# Designing a nanobody against the glycine cleavage H protein

A lysine at the tip of a loop is the signature residue of the bacterial glycine cleavage system H protein, where it carries the lipoyl cofactor. That loop and the neighboring strands and helices formed the site for a nanobody whose edits were tried one at a time. All structures were computed, and effects on binding were judged from a model's assessment of the interface, with nothing measured.

Target sequence: MSDKKYSREHEWVETGADGIATIGITVHAQDALGDVVFVDLPEVGRVLAAGEVAGVVESVKAAADVYAPLSGEVTEVNEGLRNDPSLANSDPLGAGWFFRVRPSAPDEFGTLLDEPGYAEFVKSAS

Starting nanobody: QVQLVESGGGLVQAGGSLRLSCTASGYSLRIRSMAWYRQAPGKERELVAAIFEAGRTYYADSVKGRFTISRDNTKNTVSLQMDSLKPEDTAVYYCNARAKLGRQWLADTFWGQGTQVTVSS

A model of the two together, with the target as the first chain:
């Protein structure tokens, strides 16, 4: 029953009834990173192109870029996550969301992996 | 390769101050963040302070208000001003830098050799 789609850069995407896409990092990503201590989130109002670096996540042992999985305008960022980066570890698929966009290119959704496709990607990449 | 050169460690009495400095040199890279870690005997290495892109900083709770991290981007130098030092701050302090060398998902990480800080009571 997952409505989430996934990128090869380990972001998840979930679209609400209003068409706004919520973006965060996967369980695999937070596990590989370890304890997250800092996130850099995009500014609200920034227009992102798919594949553009939208932010950065830094942990006690590693760092990674967070990419925009879809083109669109940033409508909201998770200030709770900025203030408590450990939410990316404890609730990566929920309260640990990163930012929201209003998608500008609906055909881009077809480029994202569904859950079985992402699981296969992670398995084959290891 | 990237080389991190640390300085400023030593012996100091409790309540005193030290300033650590670290310069990243070698191949020209976009340094994403620089940080200081420390490791006391018998303990795991812990993140003490970091300075990230756009100048945002992180401090471990145990040092907040006493330590100040700063970065000179023109020289790729990070400094850690350590004030009001306590015996529990005694550790080997390591400079750390993270840089994007390609499109791999995790950034590359570089470490200095460490500098001893000893705080006597």
């Amino acid at each position: 029953m997952s409505d989430k789609k996934y990128s090869r850069e380990h972001e998840w995407v979930e679209t609400g009834a209003d068409g706004i896409a919520t973006i965060g990092i996967t369980v695999h990503a937070q596990d590989a990173l370890g304890d997250v201590v800092f996130v850099d989130l995009p500014e609200v109002g920034r227009v992102l192109a798919a594949g553009e670096v939208a932010g950065v996540v830094e942990s006690v042992k590693a760092a990674a870029d967070v990419y925009a999985p879809l083109s669109g305008e940033v409508t909201e960022v998770n200030e709770g996550l900025r203030n408590d980066p450990s939410l990316a570890n404890s609730d990566p698929l929920g309260a640990g969301w990163f930012f929201r966009v209003r998608p500008s290119a609906p055909d881009e959704f077809g480029t994202l992996l569904d859950e079985p496709g992402y699981a296969e990607f992670v398995k084959s990449a290891s | 390769q990237v080389q991190l050169v640390e300085s400023g460690g030593g012996l100091v009495q409790a309540g005193g101050s030290l300033r650590l400095s670290c310069t990243a040199s070698g191949y020209s890279l976009r340094i994403r963040s620089m940080a200081w870690y420390r490791q006391a005997p018998g303990k795991e290495r812990e993140l003490v302070a970091a300075i990230f892109e756009a100048g945002r900083t992180y401090y471990a709770d145990s040092v907040k208000g006493r330590f100040t991290i700063s970065r000179d981007n023109t020289k790729n130098t990070v400094s850690l001003q350590m004030d009001s030092l306590k015996p529990e701050d005694t550790a080997v302090y390591y400079c750390n830098a993270r840089a994007k060398l390609g499109r791999q998902w995790l950034a590359d990480t570089f470490w200095g050799q460490g500098t001893q800080v000893t705080v006597s009571s």

Numbering is sequential along each chain and follows no antibody scheme. The target's lysine, K61, lay in a loop flanked by acidic E58 and D65, with hydrophobic V37 and F38 nearby. The binder's CDR3 met the loop, CDR1 reached the two acids, and CDR2 covered the hydrophobic pair. Each variant was built on and compared with the baseline, the best design up to that point.

1. A107Q, in CDR3, scored level with the baseline and was not kept. Like alanine, glutamine rested on target A63 and shared a backbone hydrogen bond with it. It added a hydrogen bond to target D65, while binder S33 lost its bond to target E58 and binder E53 moved away from the like-charged target D40. Together these changes brought no net gain.

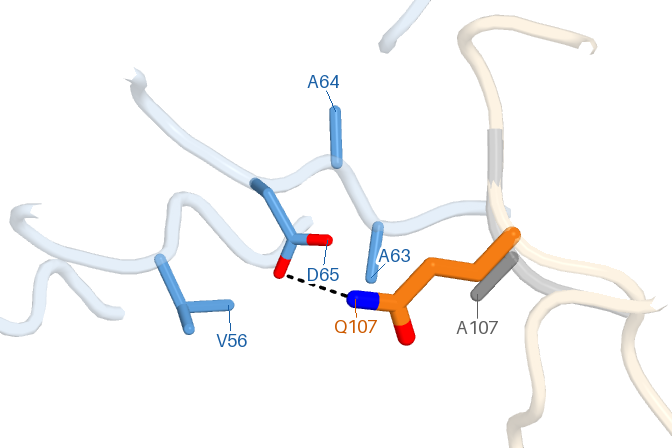
The A107Q edit, with the old side chain in gray, the new one in orange, and target V56, A63, A64 and D65 in blue. Dashes in these pictures mark polar contacts in a single prediction; only those that persist from model to model count as bonds in the text.

2. R98S, also in CDR3, was predicted to diminish binding sharply. Arginine had formed a salt bridge with target E58, hydrogen-bonded to the backbone of target S59, V60 and A62, and lain against K61 and A62. With serine, no reliable complex emerged, probably because so short a side chain could not span both the acid and the loop.

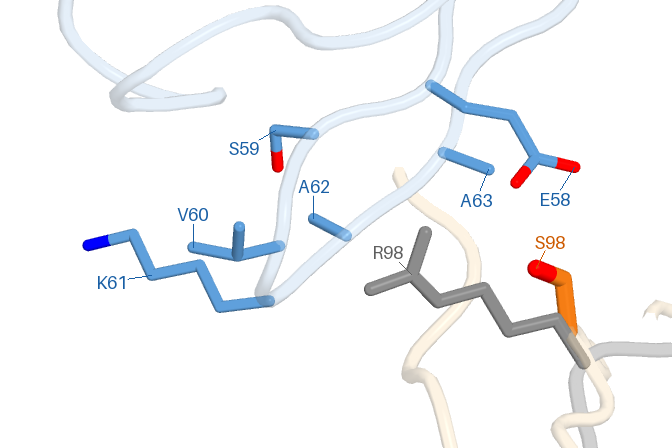
R98S beside target residues E58 through A63.

3. F52Y, in CDR2, scored far below the baseline. Phenylalanine had sat against target F38 and E58, but the tyrosine variant could not be placed with confidence. The two differ by a single hydroxyl, suggesting that this spot had little room for an extra polar group.

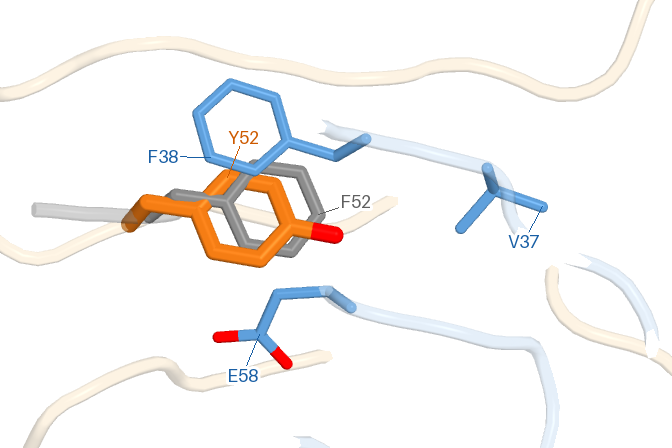
F52Y laid onto the earlier pose, with target V37, F38 and E58.

4. T109Q, in CDR3, was predicted to boost binding and became the baseline. Threonine had only grazed target K61, whereas glutamine hydrogen-bonded to its backbone. The longer side chain apparently brought a polar group within reach of the loop.

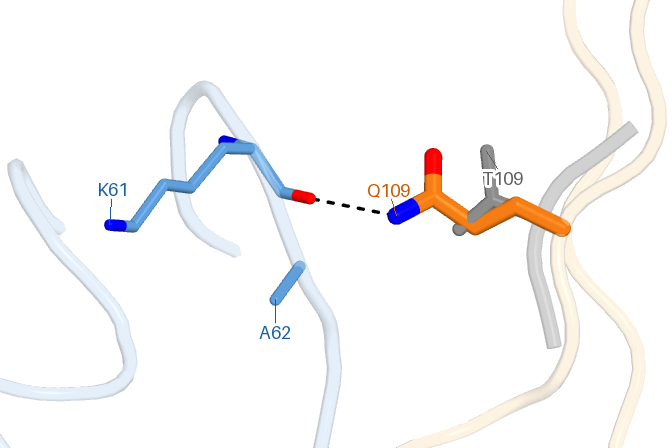
T109Q next to target K61 and A62.

5. Q109D was computed to be unfavorable, so glutamine stayed. Aspartate lost the bond to the target K61 backbone and made only glancing contact, while binder R98 switched one backbone bond from target V60 to K61. Aspartate is shorter than glutamine and its charged side chain cannot donate a hydrogen bond, either of which could explain the loss.

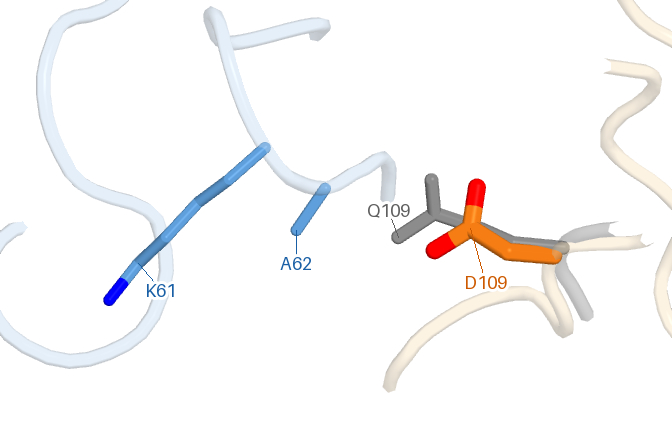
Q109D next to target K61 and A62.

6. With F52Q, predicted affinity was lower. In the current baseline, phenylalanine touched target V37 as well as F38 and E58. Glutamine kept the F38 contact and hydrogen-bonded to E58, but no longer reached V37. A new polar bond seemed a poor trade for the ring's broad nonpolar surface.

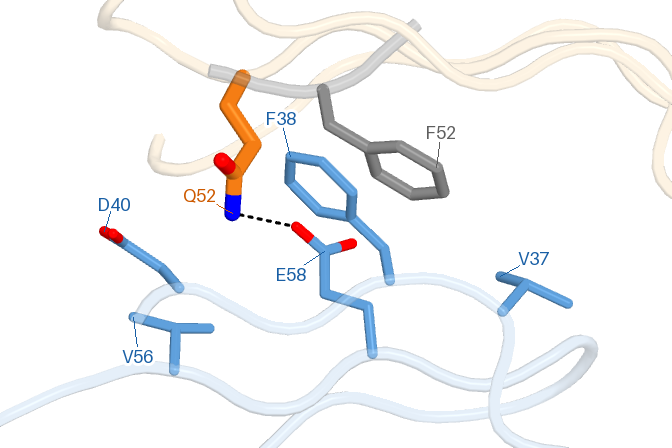
F52Q among target V37, F38, D40, V56 and E58.

7. Y58V, in CDR2, was predicted to bind much worse. The binder's tyrosine had leaned on target V37, and the valine variant yielded no trustworthy binding arrangement. Although hydrophobic, valine was probably too short to replace the ring.

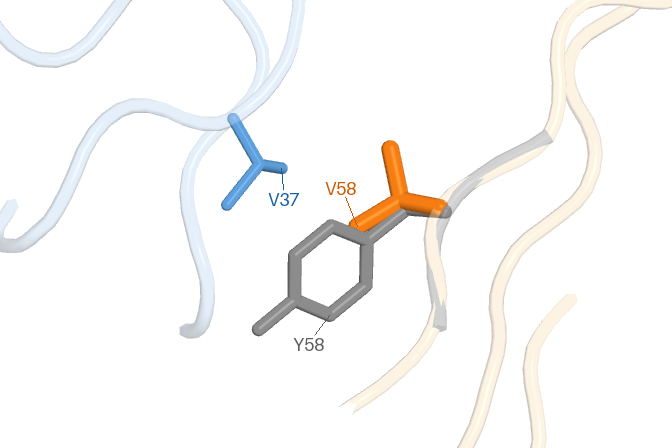
Y58V superimposed on the earlier pose, facing target V37.

8. S33F, in CDR1, was computed to be strongly unfavorable. Serine had hydrogen-bonded to target E58, and with phenylalanine the binder's placement became uncertain. A bulky ring may simply not have fitted so close to the acid.

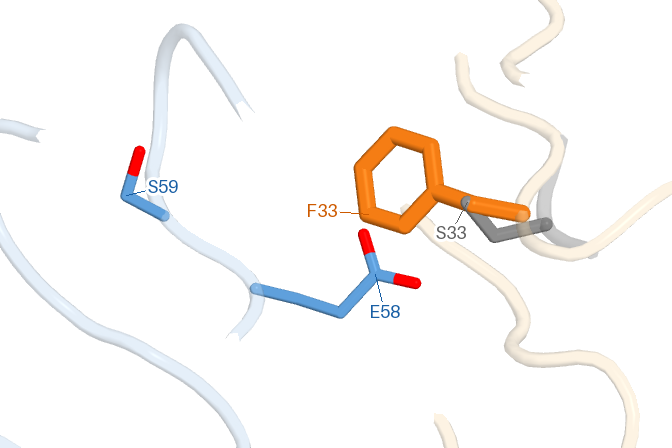
S33F laid onto the earlier pose, near target E58 and S59.

9. S33L scored far below the baseline, again without a dependable model of the complex. Leucine is smaller than phenylalanine but still much larger than serine, so it too may have crowded the space beside target E58.

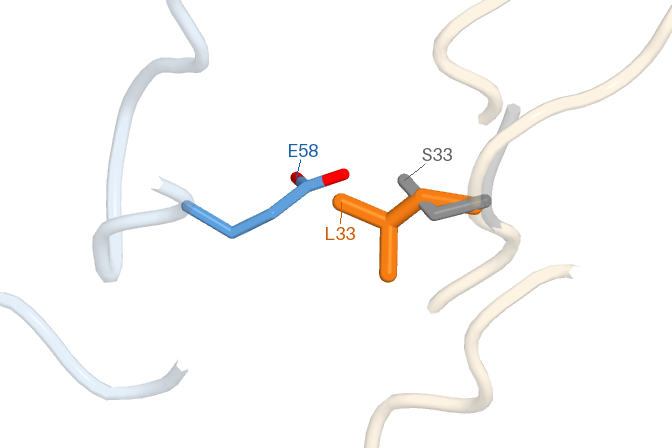
S33L superimposed on the earlier pose, near target E58.

10. E53I, in CDR2, gave higher predicted affinity and joined T109Q in the baseline. Glutamate had merely brushed target F38, while isoleucine settled against both F38 and D40. Elsewhere, binder W105 gained contact with target L33, and binder L106 with target A62. A nonpolar side chain plausibly suited this aromatic and acidic patch better than another negative charge.

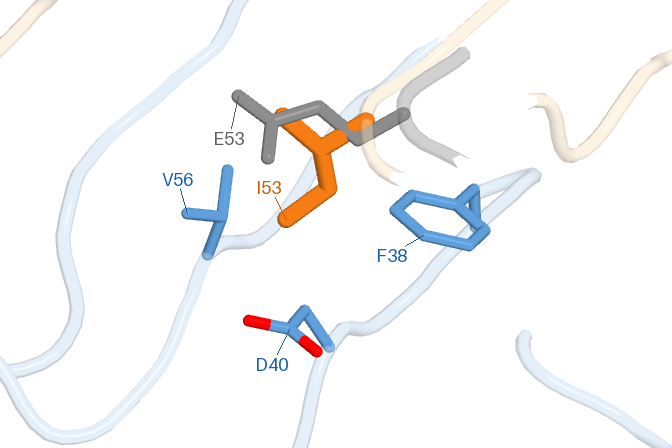
E53I with target F38, D40 and V56.

11. S33N was predicted to diminish binding greatly, even though asparagine kept the hydrogen bond to target E58. The binder's framework residues Y37 and L47 lost their hold on target V60. Binder F52 traded target V37 for D40 and V56, and binder R56 gained a salt bridge with D40. The larger side chain appeared to shift the interface, at a cost the new contacts did not repay.

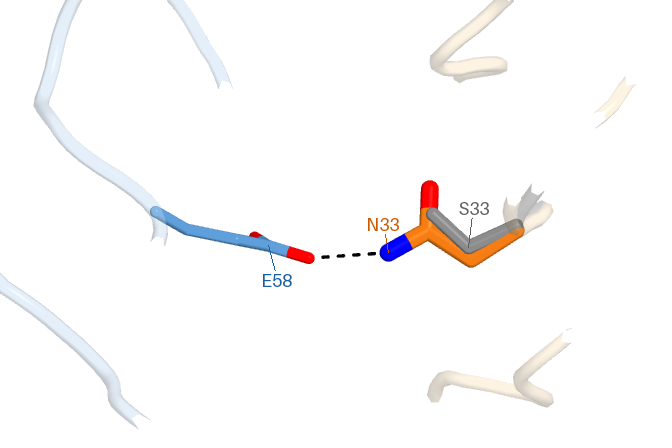
S33N and target E58, with the old binder laid onto the new pose.

12. A107Y was computed to be favorable and was carried forward. Tyrosine kept the backbone bond to target A63, spread across V56, A63, A64 and D65, and hydrogen-bonded to D65. Binder K100 lost its links to target D65 and Y67, and binder W105 its bond to the target E9 backbone. Since glutamine had also bonded to D65 without benefit, the ring's wider packing was the likelier source of the gain.

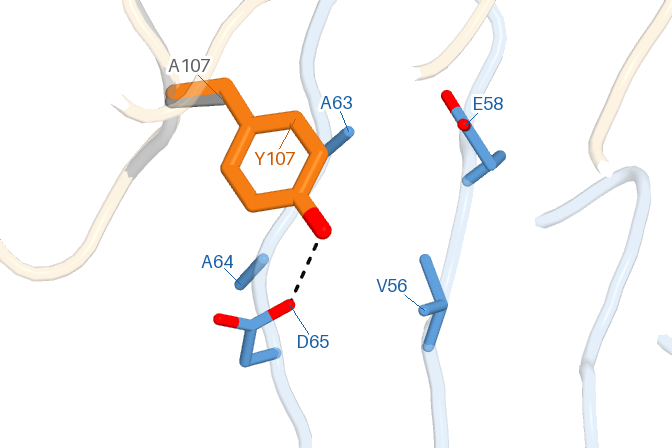
A107Y with target V56, E58, A63, A64 and D65.

13. Y107N was predicted to bind worse, and tyrosine remained. Asparagine held only the contacts with target A63. Binder R98 picked up contact with A63 and binder W105 recovered its bond to target E9, but these apparently could not make up for the surface the ring had covered.

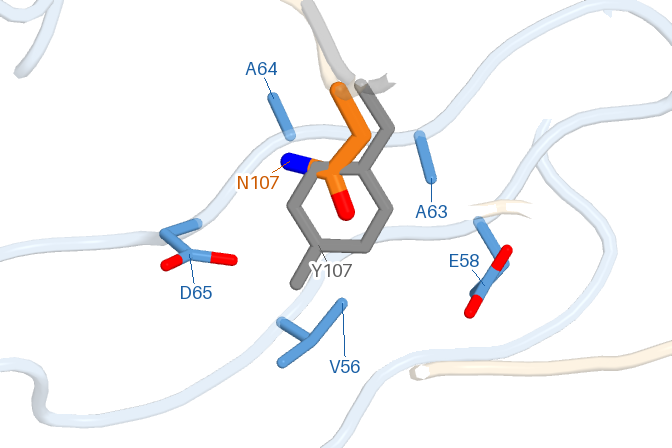
Y107N with target V56, E58, A63, A64 and D65.

14. F52L scored below the baseline. Leucine still met target F38 and E58 but, like glutamine, missed V37. Among other shifts, binder I53 left target D40 for V56 and E58, binder L106 lost target A62, and binder K100 regained its bond to target Y67. Hydrophobicity alone seemed insufficient here without phenylalanine's shape and reach.

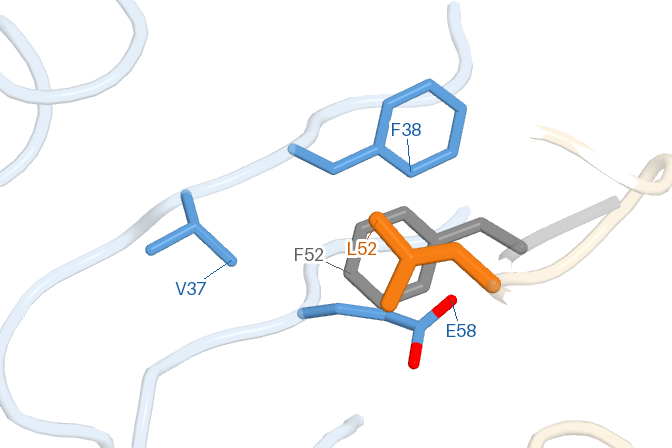
F52L against target V37, F38 and E58.

15. Y58F left predicted affinity about unchanged, so the baseline kept tyrosine. Phenylalanine rested on target V37 just as tyrosine had, and binder K100 formed a hydrogen bond to target Y67. Set beside the valine variant, this suggested that the ring mattered and its hydroxyl was dispensable.

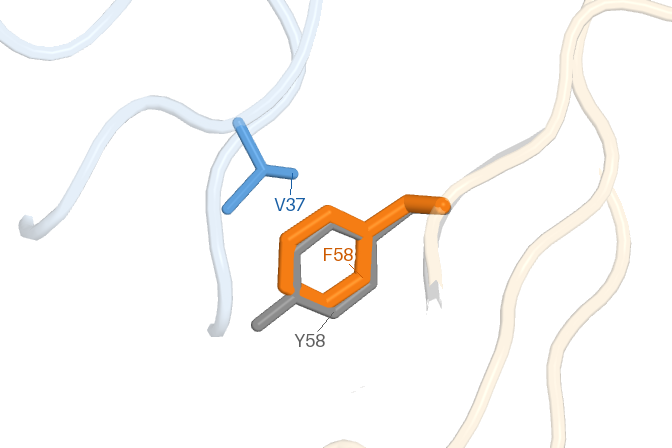
Y58F facing target V37.

16. With S33K, predicted affinity was far lower, and serine stayed. Lysine turned the hydrogen bond with target E58 into a salt bridge, but binder Y37 and L47 lost target V60, and binder F52 lost E58. As with asparagine, making room for a larger residue seemed to disturb its neighbors, even with a complementary charge.

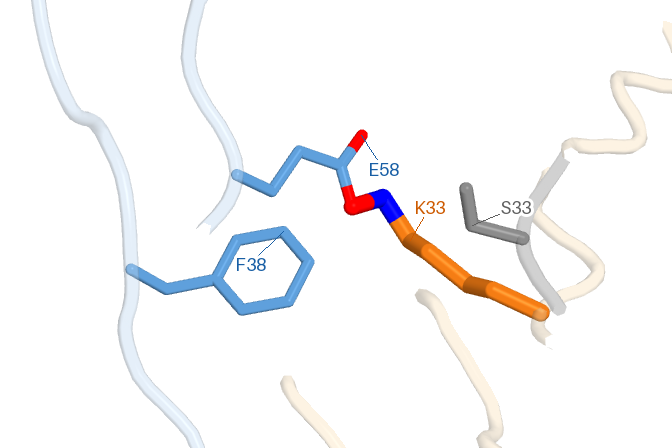
S33K near target F38 and E58.

The best design was E53I+A107Y+T109Q, which scored far above the starting nanobody and had a confidently predicted interface.

Final sequence: QVQLVESGGGLVQAGGSLRLSCTASGYSLRIRSMAWYRQAPGKERELVAAIFIAGRTYYADSVKGRFTISRDNTKNTVSLQMDSLKPEDTAVYYCNARAKLGRQWLYDQFWGQGTQVTVSS

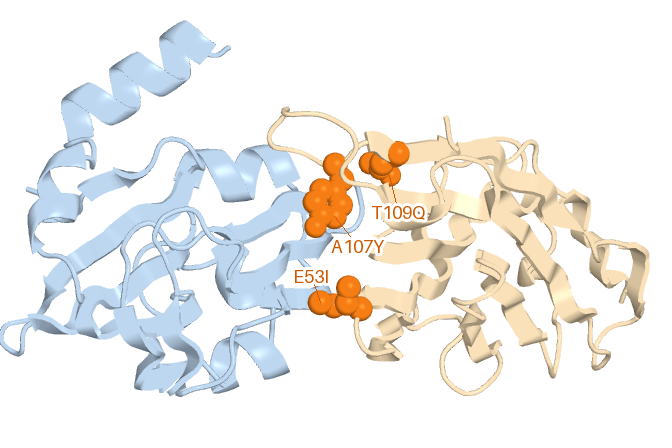
The whole final complex, with the target in pale blue, the binder in pale orange, and the side chains of E53I+A107Y+T109Q as orange spheres.

The predictions favored a binder that held the target's lysine loop largely by its backbone. Binder R98 bonded to that backbone while pairing with target E58, and a long, neutral amide at position 109 added a bond to target K61. Framework Y37 and L47 met target V60, and binder W105 and L106 covered the surface around target L33, though none of these four was edited.

Around that core, the predictions favored well-fitted packing from the binder: phenylalanine at 52 and an aromatic ring at 58 on the target's V37 and F38 patch, isoleucine at 53 beside target F38 and D40, and tyrosine at 107 along target A63 to D65. Binder position 33 did best as a small serine, with every larger replacement scoring far lower whether or not it bonded to target E58. The other things to avoid were short side chains at 58, 98 and 107, acids at 53 and 109, and departures from phenylalanine at 52, even by a single hydroxyl.